The target was the psi subunit of Vibrio DNA polymerase III, a component of the bacterial clamp loader. The site was a largely helical surface, bordered by loops and a strand, where hydrophobic patches lay among charged side chains.

Target sequence: MPNLNARAKLLAEMDIEQWQLLHAERLEGYQQPDISLPDSVKLLFVSPLVPAGQDAEFLQKVLKAMQLQLSDCRHLYPNQLSQLSQHQLQWVWFSACAPTTVEGVKEINSPALSDIDGHNQNRRQLWNQIQNNA

The starting design was a helical minibinder of 82 residues: SLRSLLERAKDLADELTKSEFIRLLMFLMDVVDYLERKGVSKEIVKEMRDRISKIEKSFGKKPSPKNREEAKELIEMIIEQQ

Predicted complex (target, then binder):
Amino acid sequence: MPNLNARAKLLAEMDIEQWQLLHAERLEGYQQPDISLPDSVKLLFVSPLVPAGQDAEFLQKVLKAMQLQLSDCRHLYPNQLSQLSQHQLQWVWFSACAPTTVEGVKEINSPALSDIDGHNQNRRQLWNQIQNNA
Amino acid sequence: SLRSLLERAKDLADELTKSEFIRLLMFLMDVVDYLERKGVSKEIVKEMRDRISKIEKSFGKKPSPKNREEAKELIEMIIEQQ
């Protein structure tokens, strides 16, 4: 509760900076750099929305059930997926966006995280995908 | 700038809610990936990633004062690479 405005501003700026970190390095005549994921990253969460608030906590719970940590996961926006190059992914999770095949990687499709948490049918569909591809 | 943002994150680390702290850890993961791309040594990058993993593993229902201090120490380490 303290410093509510400062915390909100911080979080908003982190979202902007995250995007810039993936695209910062080129001047005029921009080149989009390839995105290489650390070998420890096993799940790519692809969504137009950055997991935040209760969604971030829900994501952590799902990952834990998959025997993964947040540190084994990265978020990309859907339009960044074409930049993906080197990776050791086991899973790609498309949330609130159309899927794109990632060669050799197991696929999860779902609505937005907020439409899964607290929604029994959507939670069962998510879990079924995890179980059927495990 | 990234440095300015990290300084403010450090200043606010004790006041973040659980969800805000989780978001901070996710952001720091992206920053460490960026540092690796910029040529920071694999040893330093591994240490930063190990620190994030340790905080995440010790992180219960609510970030403890120890978790918050560990996050601030990691942010300082990151700032030193800037």

At the outset, the binder's first helix lay against the target's N-terminal region, its second ran across target E57, P51, L70 and R74, and its third met target Q69 through S71. All structures and binding outcomes here came from computation, and none was measured.

The first candidate changed V to N at position 31 and K to V at position 38, and predicted binding was weaker than for the start. Both sat on the second helix, at the interface's margin. Position 31 grazed target L21 before and after, while valine gave up the lysine's faint contact with target E25. Such small differences did not explain the result, although both new residues are generally poor helix formers.

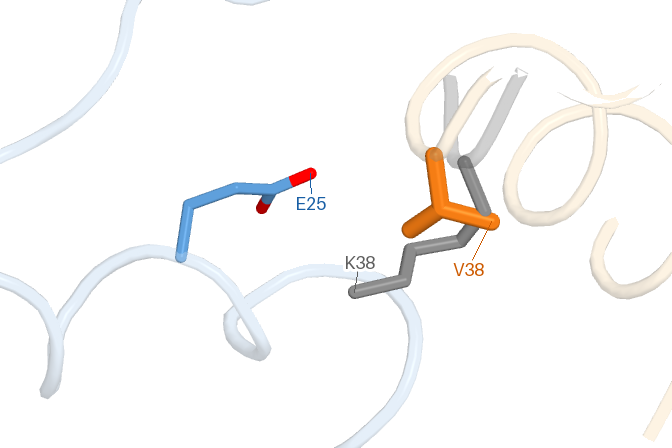
K to V at position 38 near target E25, with the old side chain gray, the new one orange and target residues blue. Only one of the repeated predictions is pictured each time, with dashes for its possible hydrogen bonds; the discussion ignores those that don't recur across predictions.

With K to R at position 38 and E to Q at position 56, predicted affinity decreased. Binder R38 found no lasting partner. On the third helix, E56 had hydrogen bonded to target Q69 and S71 and to the backbone of L70 and S71; of these bonds, glutamine kept only the one to L70. That suggested a carboxylate suited this spot better than an amide.

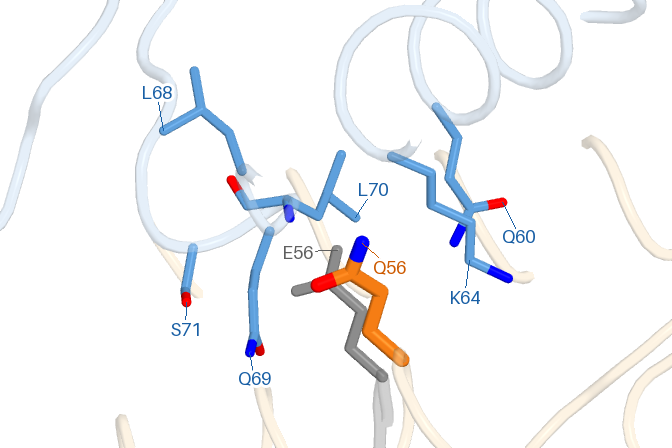
E to Q at position 56, with target Q69, L70 and S71.

Substituting L to Y at position 2, M to S at position 29 and K to H at position 57 was predicted to impair binding. The tyrosine kept target E17 and reached L21. However, serine was too short to replace the methionine's packing against target L70, S71 and R74, and histidine only brushed target Q69, where lysine had rested. The lost packing plausibly outweighed the gain.

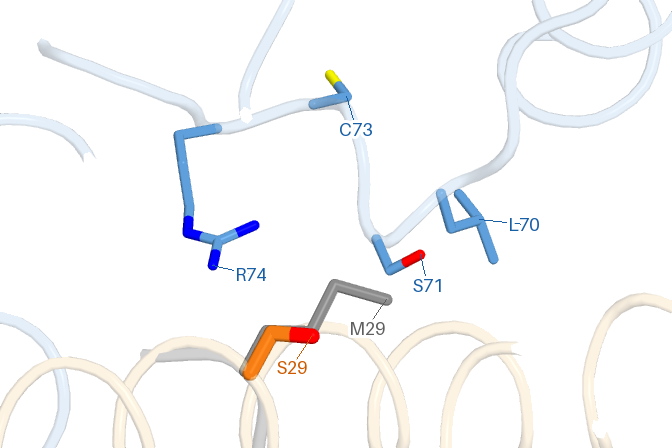
M to S at position 29 beside target L70, S71 and R74.

A candidate combining L to Q at position 16, D to N at position 33 and F to P at position 59 came out far behind in the prediction. It could not be placed reliably on the target. Previously, binder L16 had leaned on target R7, and binder D33 had formed a salt bridge with target R74. Removing that charge may have hurt, as may putting proline into the third helix.

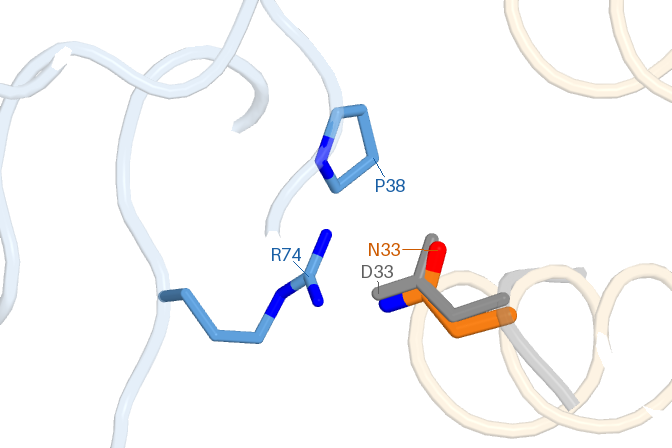
D to N at position 33, with target P38 and R74.

Predicted affinity was lower after R to K at position 23 and L to Y at position 24. Lysine preserved the salt bridge to target D15 but lost the arginine's hydrogen bond to Q18 and its packing against L11 and V50. The tyrosine made fuller contact with target M14, apparently too little to replace what the longer, broader arginine had offered.

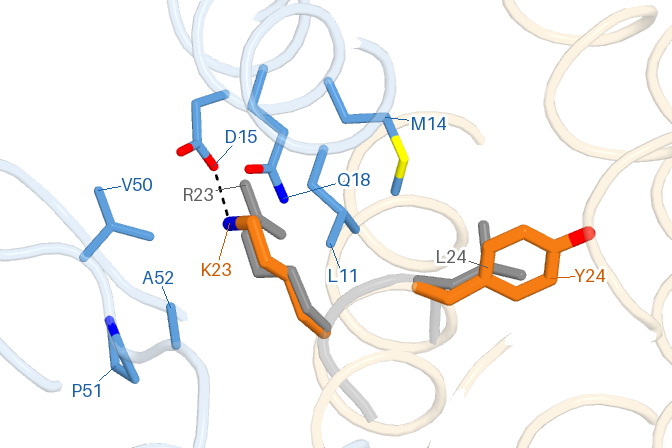
R to K at position 23 and L to Y at position 24, among target L11, M14, D15, Q18 and V50.

Next came L to Y at position 12, S to D at position 19 and Y to I at position 34, which weakened predicted binding. The new tyrosine held target A6 and L10 but lost N3 and R7, while isoleucine still met target L21. Aspartate retained target G53 but lost the serine's packing and backbone hydrogen bond with E57, possibly because the acids repelled each other.

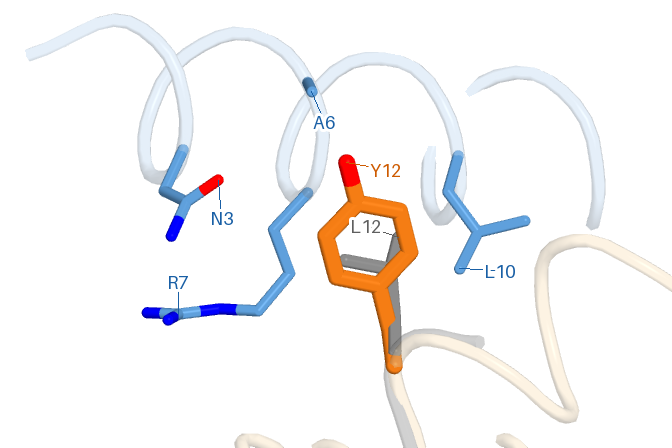
L to Y at position 12, with target N3, A6, R7 and L10.

Changing S to A at position 19, I to G at position 22 and F to V at position 27 made predicted binding much weaker. No dependable binding arrangement emerged. Binder I22 had nestled among target A56, E57, Q60 and L70, and binder F27 had covered target M14, E17 and Q18. Shrinking both probably stripped packing from the second helix, which glycine could also have loosened.

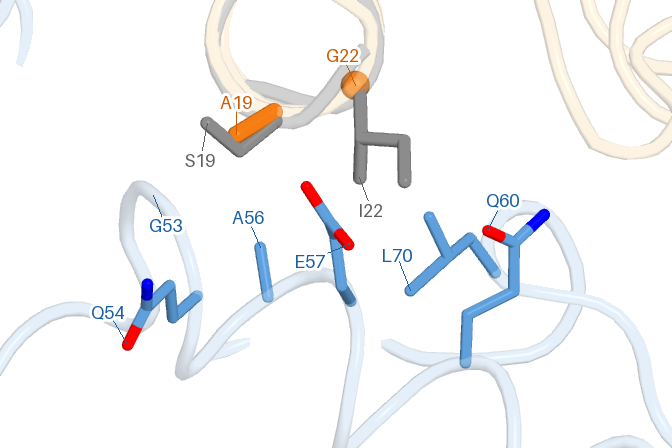
S to A at position 19 and I to G at position 22, facing target G53, A56, E57, Q60 and L70.

For R to K at position 8 with D to I at position 33, predicted affinity decreased sharply. Lysine maintained the salt bridge to target E13 but sat near the like charge of target K9. Isoleucine lay against target P38 and R74 without the aspartate's salt bridge. New bridges, from binder D30 to target R74 and binder R37 to target E25, seemed not to compensate. The start remained the running best.

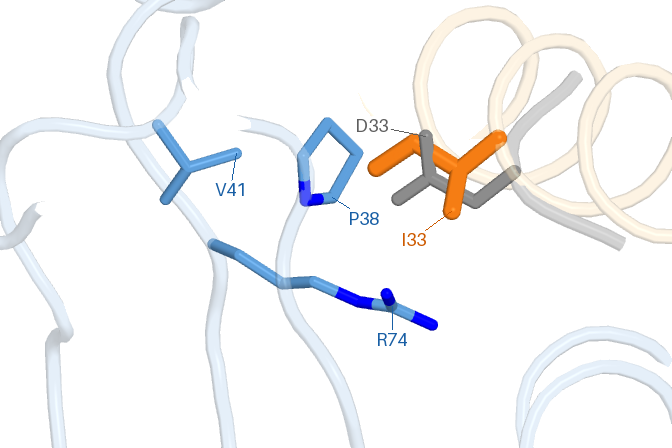
D to I at position 33 near target P38, V41 and R74.

The pairing of I to L at position 22 and G to E at position 60 was predicted to improve binding. Leucine kept contact with target E57, Q60 and L70. Where glycine had offered no lasting contact, glutamate reached from the third helix to target Q60 and K64, forming a salt bridge with the lysine. That was an attractive explanation, though neither substitution was tested alone. Both were carried forward in the new running best.

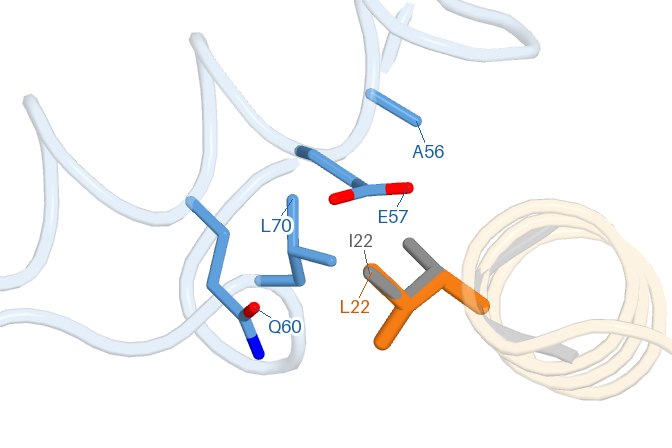
I to L at position 22, with target A56, E57, Q60 and L70.

Against that design, S to T at position 19, R to F at position 37 and K to E at position 57 came out behind in the prediction. Threonine touched target G53 and E57 as serine had. Phenylalanine traded the arginine's hydrogen bond to the backbone of target L21 for packing against E25 and R26, and glutamate largely withdrew from target Q69. Either loss could have mattered, despite a new salt bridge between binder K38 and target E25.

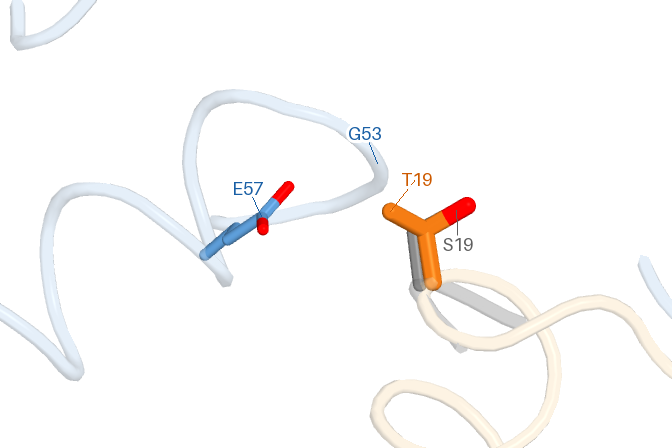
S to T at position 19 beside target G53 and E57.

Predicted affinity was far lower with L to V at position 5, L to D at position 22 and R to I at position 49. The modelled complex was too uncertain to read. Binder L5 had lain along target L10, E13, M14 and E17, and binder R49 against target P38. A likely burden was the aspartate, which replaced a hydrophobic side chain beside target L70 and the acidic E57.

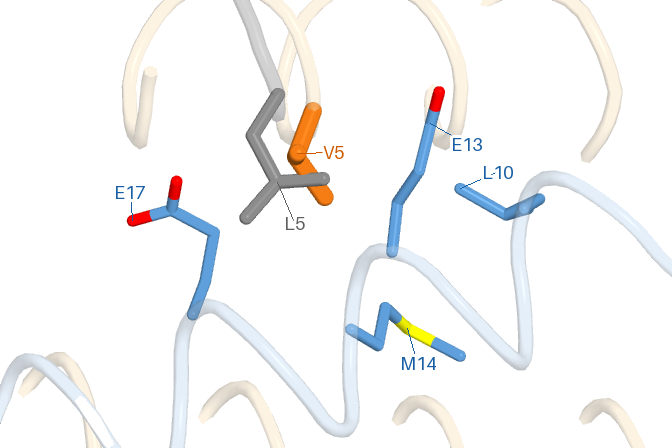
L to V at position 5, with target L10, E13, M14 and E17.

A candidate carrying K to D at position 18, E to W at position 20 and E to D at position 56 had much stronger predicted binding. Position 18 largely let go of target E57. Position 20 exchanged its contacts with target R7 and L11, including the R7 salt bridge, for packing against A52 and G53, small loop residues that leave room for a flat ring. The shorter acid at 56 kept the hydrogen bonds to target S71 and the L70 and S71 backbone, and also packed against S71.

The binder's first helix changed partners too, leaving target N3 and L10 and lying against A12 and W19. The gain could have reflected the tryptophan, a snugger aspartate or this wider rearrangement. All three substitutions passed into the running best.

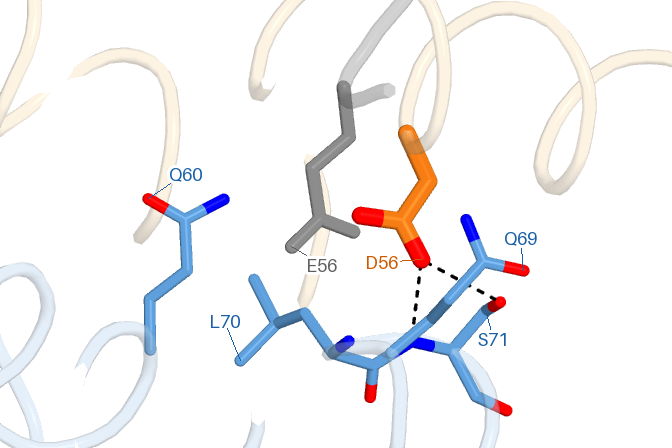
E to D at position 56 near target Q69, L70 and S71.

Introducing S to L at position 1, M to D at position 29 and R to M at position 49 was predicted to impair binding severely. No trustworthy placement was found. Binder S1 had lacked a steady partner, and binder R49 had touched target P38 near the like-charged R74. Binder M29 had spanned target L70, S71 and R74, so, as with serine earlier, a short polar replacement probably sacrificed useful packing.

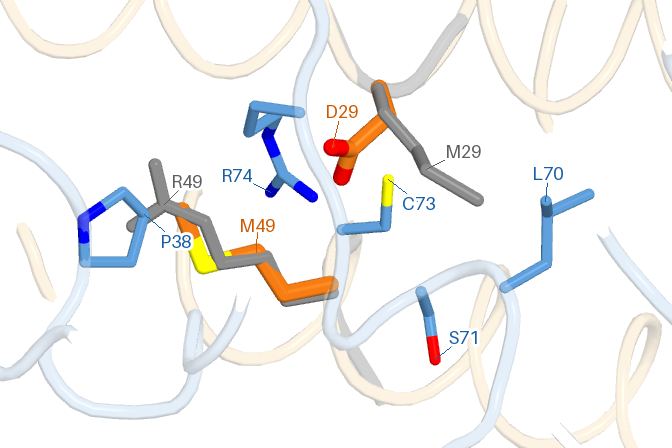
M to D at position 29 and R to M at position 49, overlaid on the earlier design's pose, with target P38, L70, S71 and R74.

With W to K at position 20 and D to L at position 30, predicted affinity fell steeply. Lysine touched target L11 instead of A52 and G53. Leucine packed against target Q18, whereas aspartate had only skimmed H23 and R74. Binder R23 also lost target V50. The result was consistent with the aromatic ring mattering, although the leucine may have shared the blame.

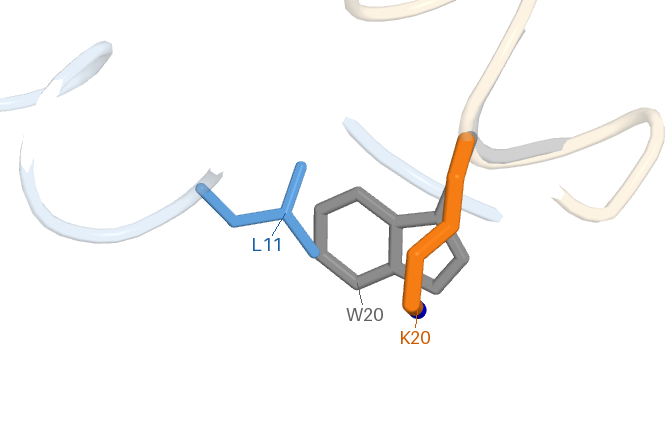
W to K at position 20 near target L11, with the old binder superimposed on the new pose.

The substitutions M to I at position 26 and D to T at position 30 left predicted binding about the same. Isoleucine covered target P51 and L70 as methionine had. Threonine added a hydrogen bond to target Q18 and packing against Q18, L21 and L22, while binder D33 slipped off target P38. The added contacts brought no net advantage, and neither substitution was kept.

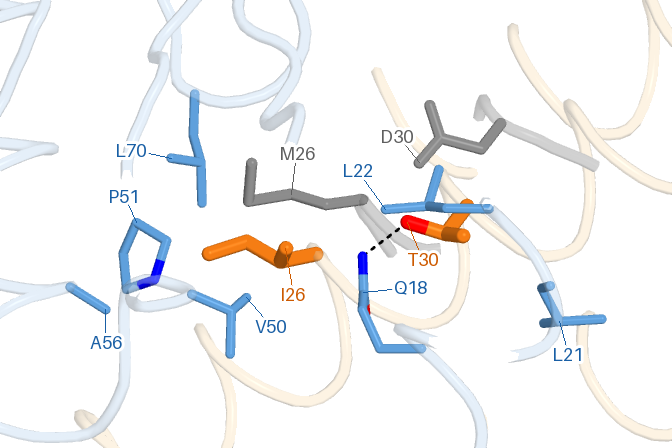
M to I at position 26 and D to T at position 30, with target Q18, L21, L22, P51 and L70.

Together, R to L at position 8, T to N at position 17 and R to Q at position 23 came out far behind in the prediction. Leucine found target L10, and position 17 stayed out of contact. Glutamine kept target A52 but left V50 for L11, M14 and a hydrogen bond to D15. Binder W20 also lost target A52, and binder E60 lost target Q60, hinting that the arginine had helped seat the binder.

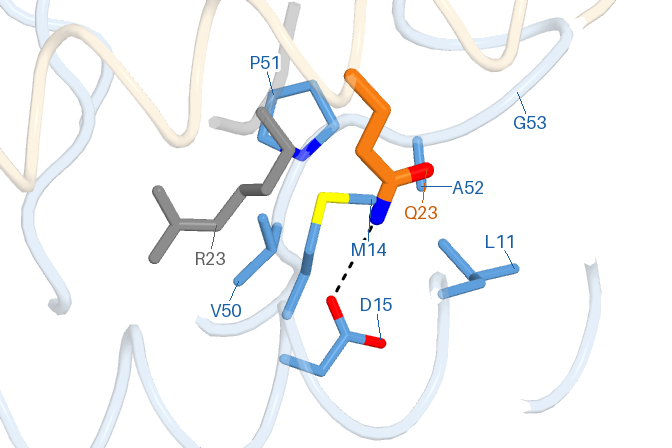
R to Q at position 23 among target L11, M14, D15, V50 and A52.

Predicted binding was weaker for L to F at position 2 with D to L at position 30. Both original residues had made only glancing contacts. Phenylalanine now lay against target E17 and L21, and leucine against target Q18, so the contacts did not account for the decline.

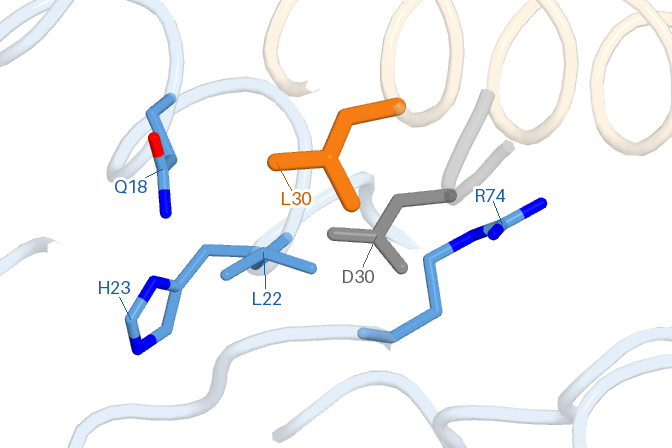
D to L at position 30, with target Q18, L22, H23 and R74.

After L to S at position 12 and M to Y at position 26, predicted affinity was much lower. The candidate had no well-defined position on the target. Binder L12 had covered target A12, and binder M26 had fitted against target P51 and L70. Tyrosine may have been too bulky for a space that accepted isoleucine, while serine removed hydrophobic surface from the first helix.

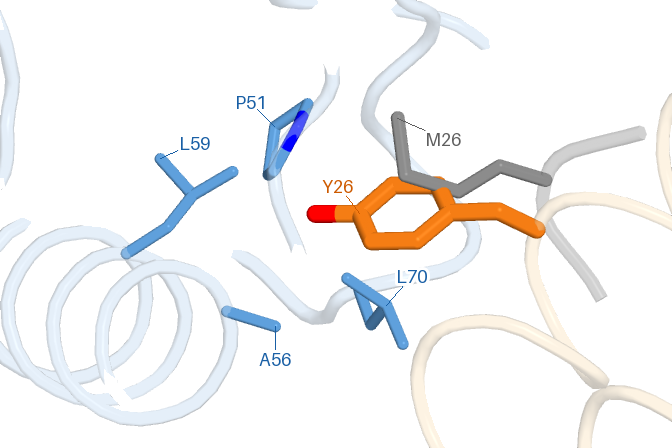
M to Y at position 26 beside target P51, A56, L59 and L70.

The best design overall combined K to D at position 18, E to W at position 20, I to L at position 22, E to D at position 56 and G to E at position 60. Its modelled interface was confident, and its predicted binding was much stronger than the start's.

Final sequence: SLRSLLERAKDLADELTDSWFLRLLMFLMDVVDYLERKGVSKEIVKEMRDRISKIDKSFEKKPSPKNREEAKELIEMIIEQQ

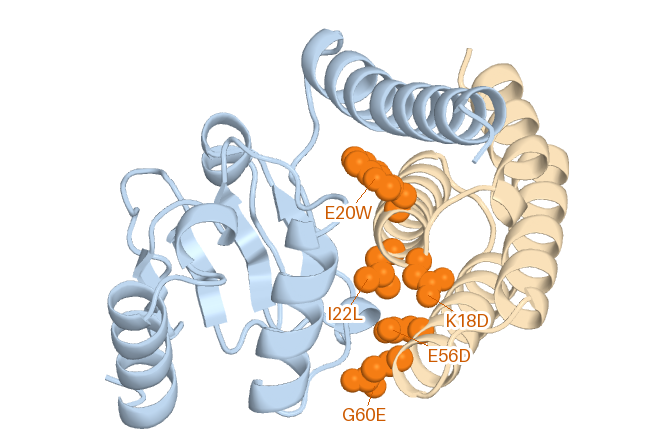
The whole final complex, with the target pale blue, the binder pale orange and side chains that differ from the start as orange spheres.

The predictions favored a hydrophobic face on the binder's second helix: tryptophan at 20 over target A52 and G53, leucine at 22 beside target Q60 and L70, methionine or isoleucine at 26 against target P51 and L70, and methionine at 29 across target L70, S71 and R74. In the best model, binder L5, A9, L24 and F27 also gathered around target W19. Around this packing, the favored side chains were arginine at 23 along target V50 and A52, aspartate at 33 opposite target R74, aspartate at 56 at the backbone of target L70 and S71, and glutamate at 60 near target K64.

The predictions disfavored candidates with glycine or aspartate at 22, tyrosine at 26, short polar residues at 29, leucine at 30, neutral residues at 33 or 56, or replacements for binder W20 or R23. Because substitutions always came in groups, each of these preferences remained an inference.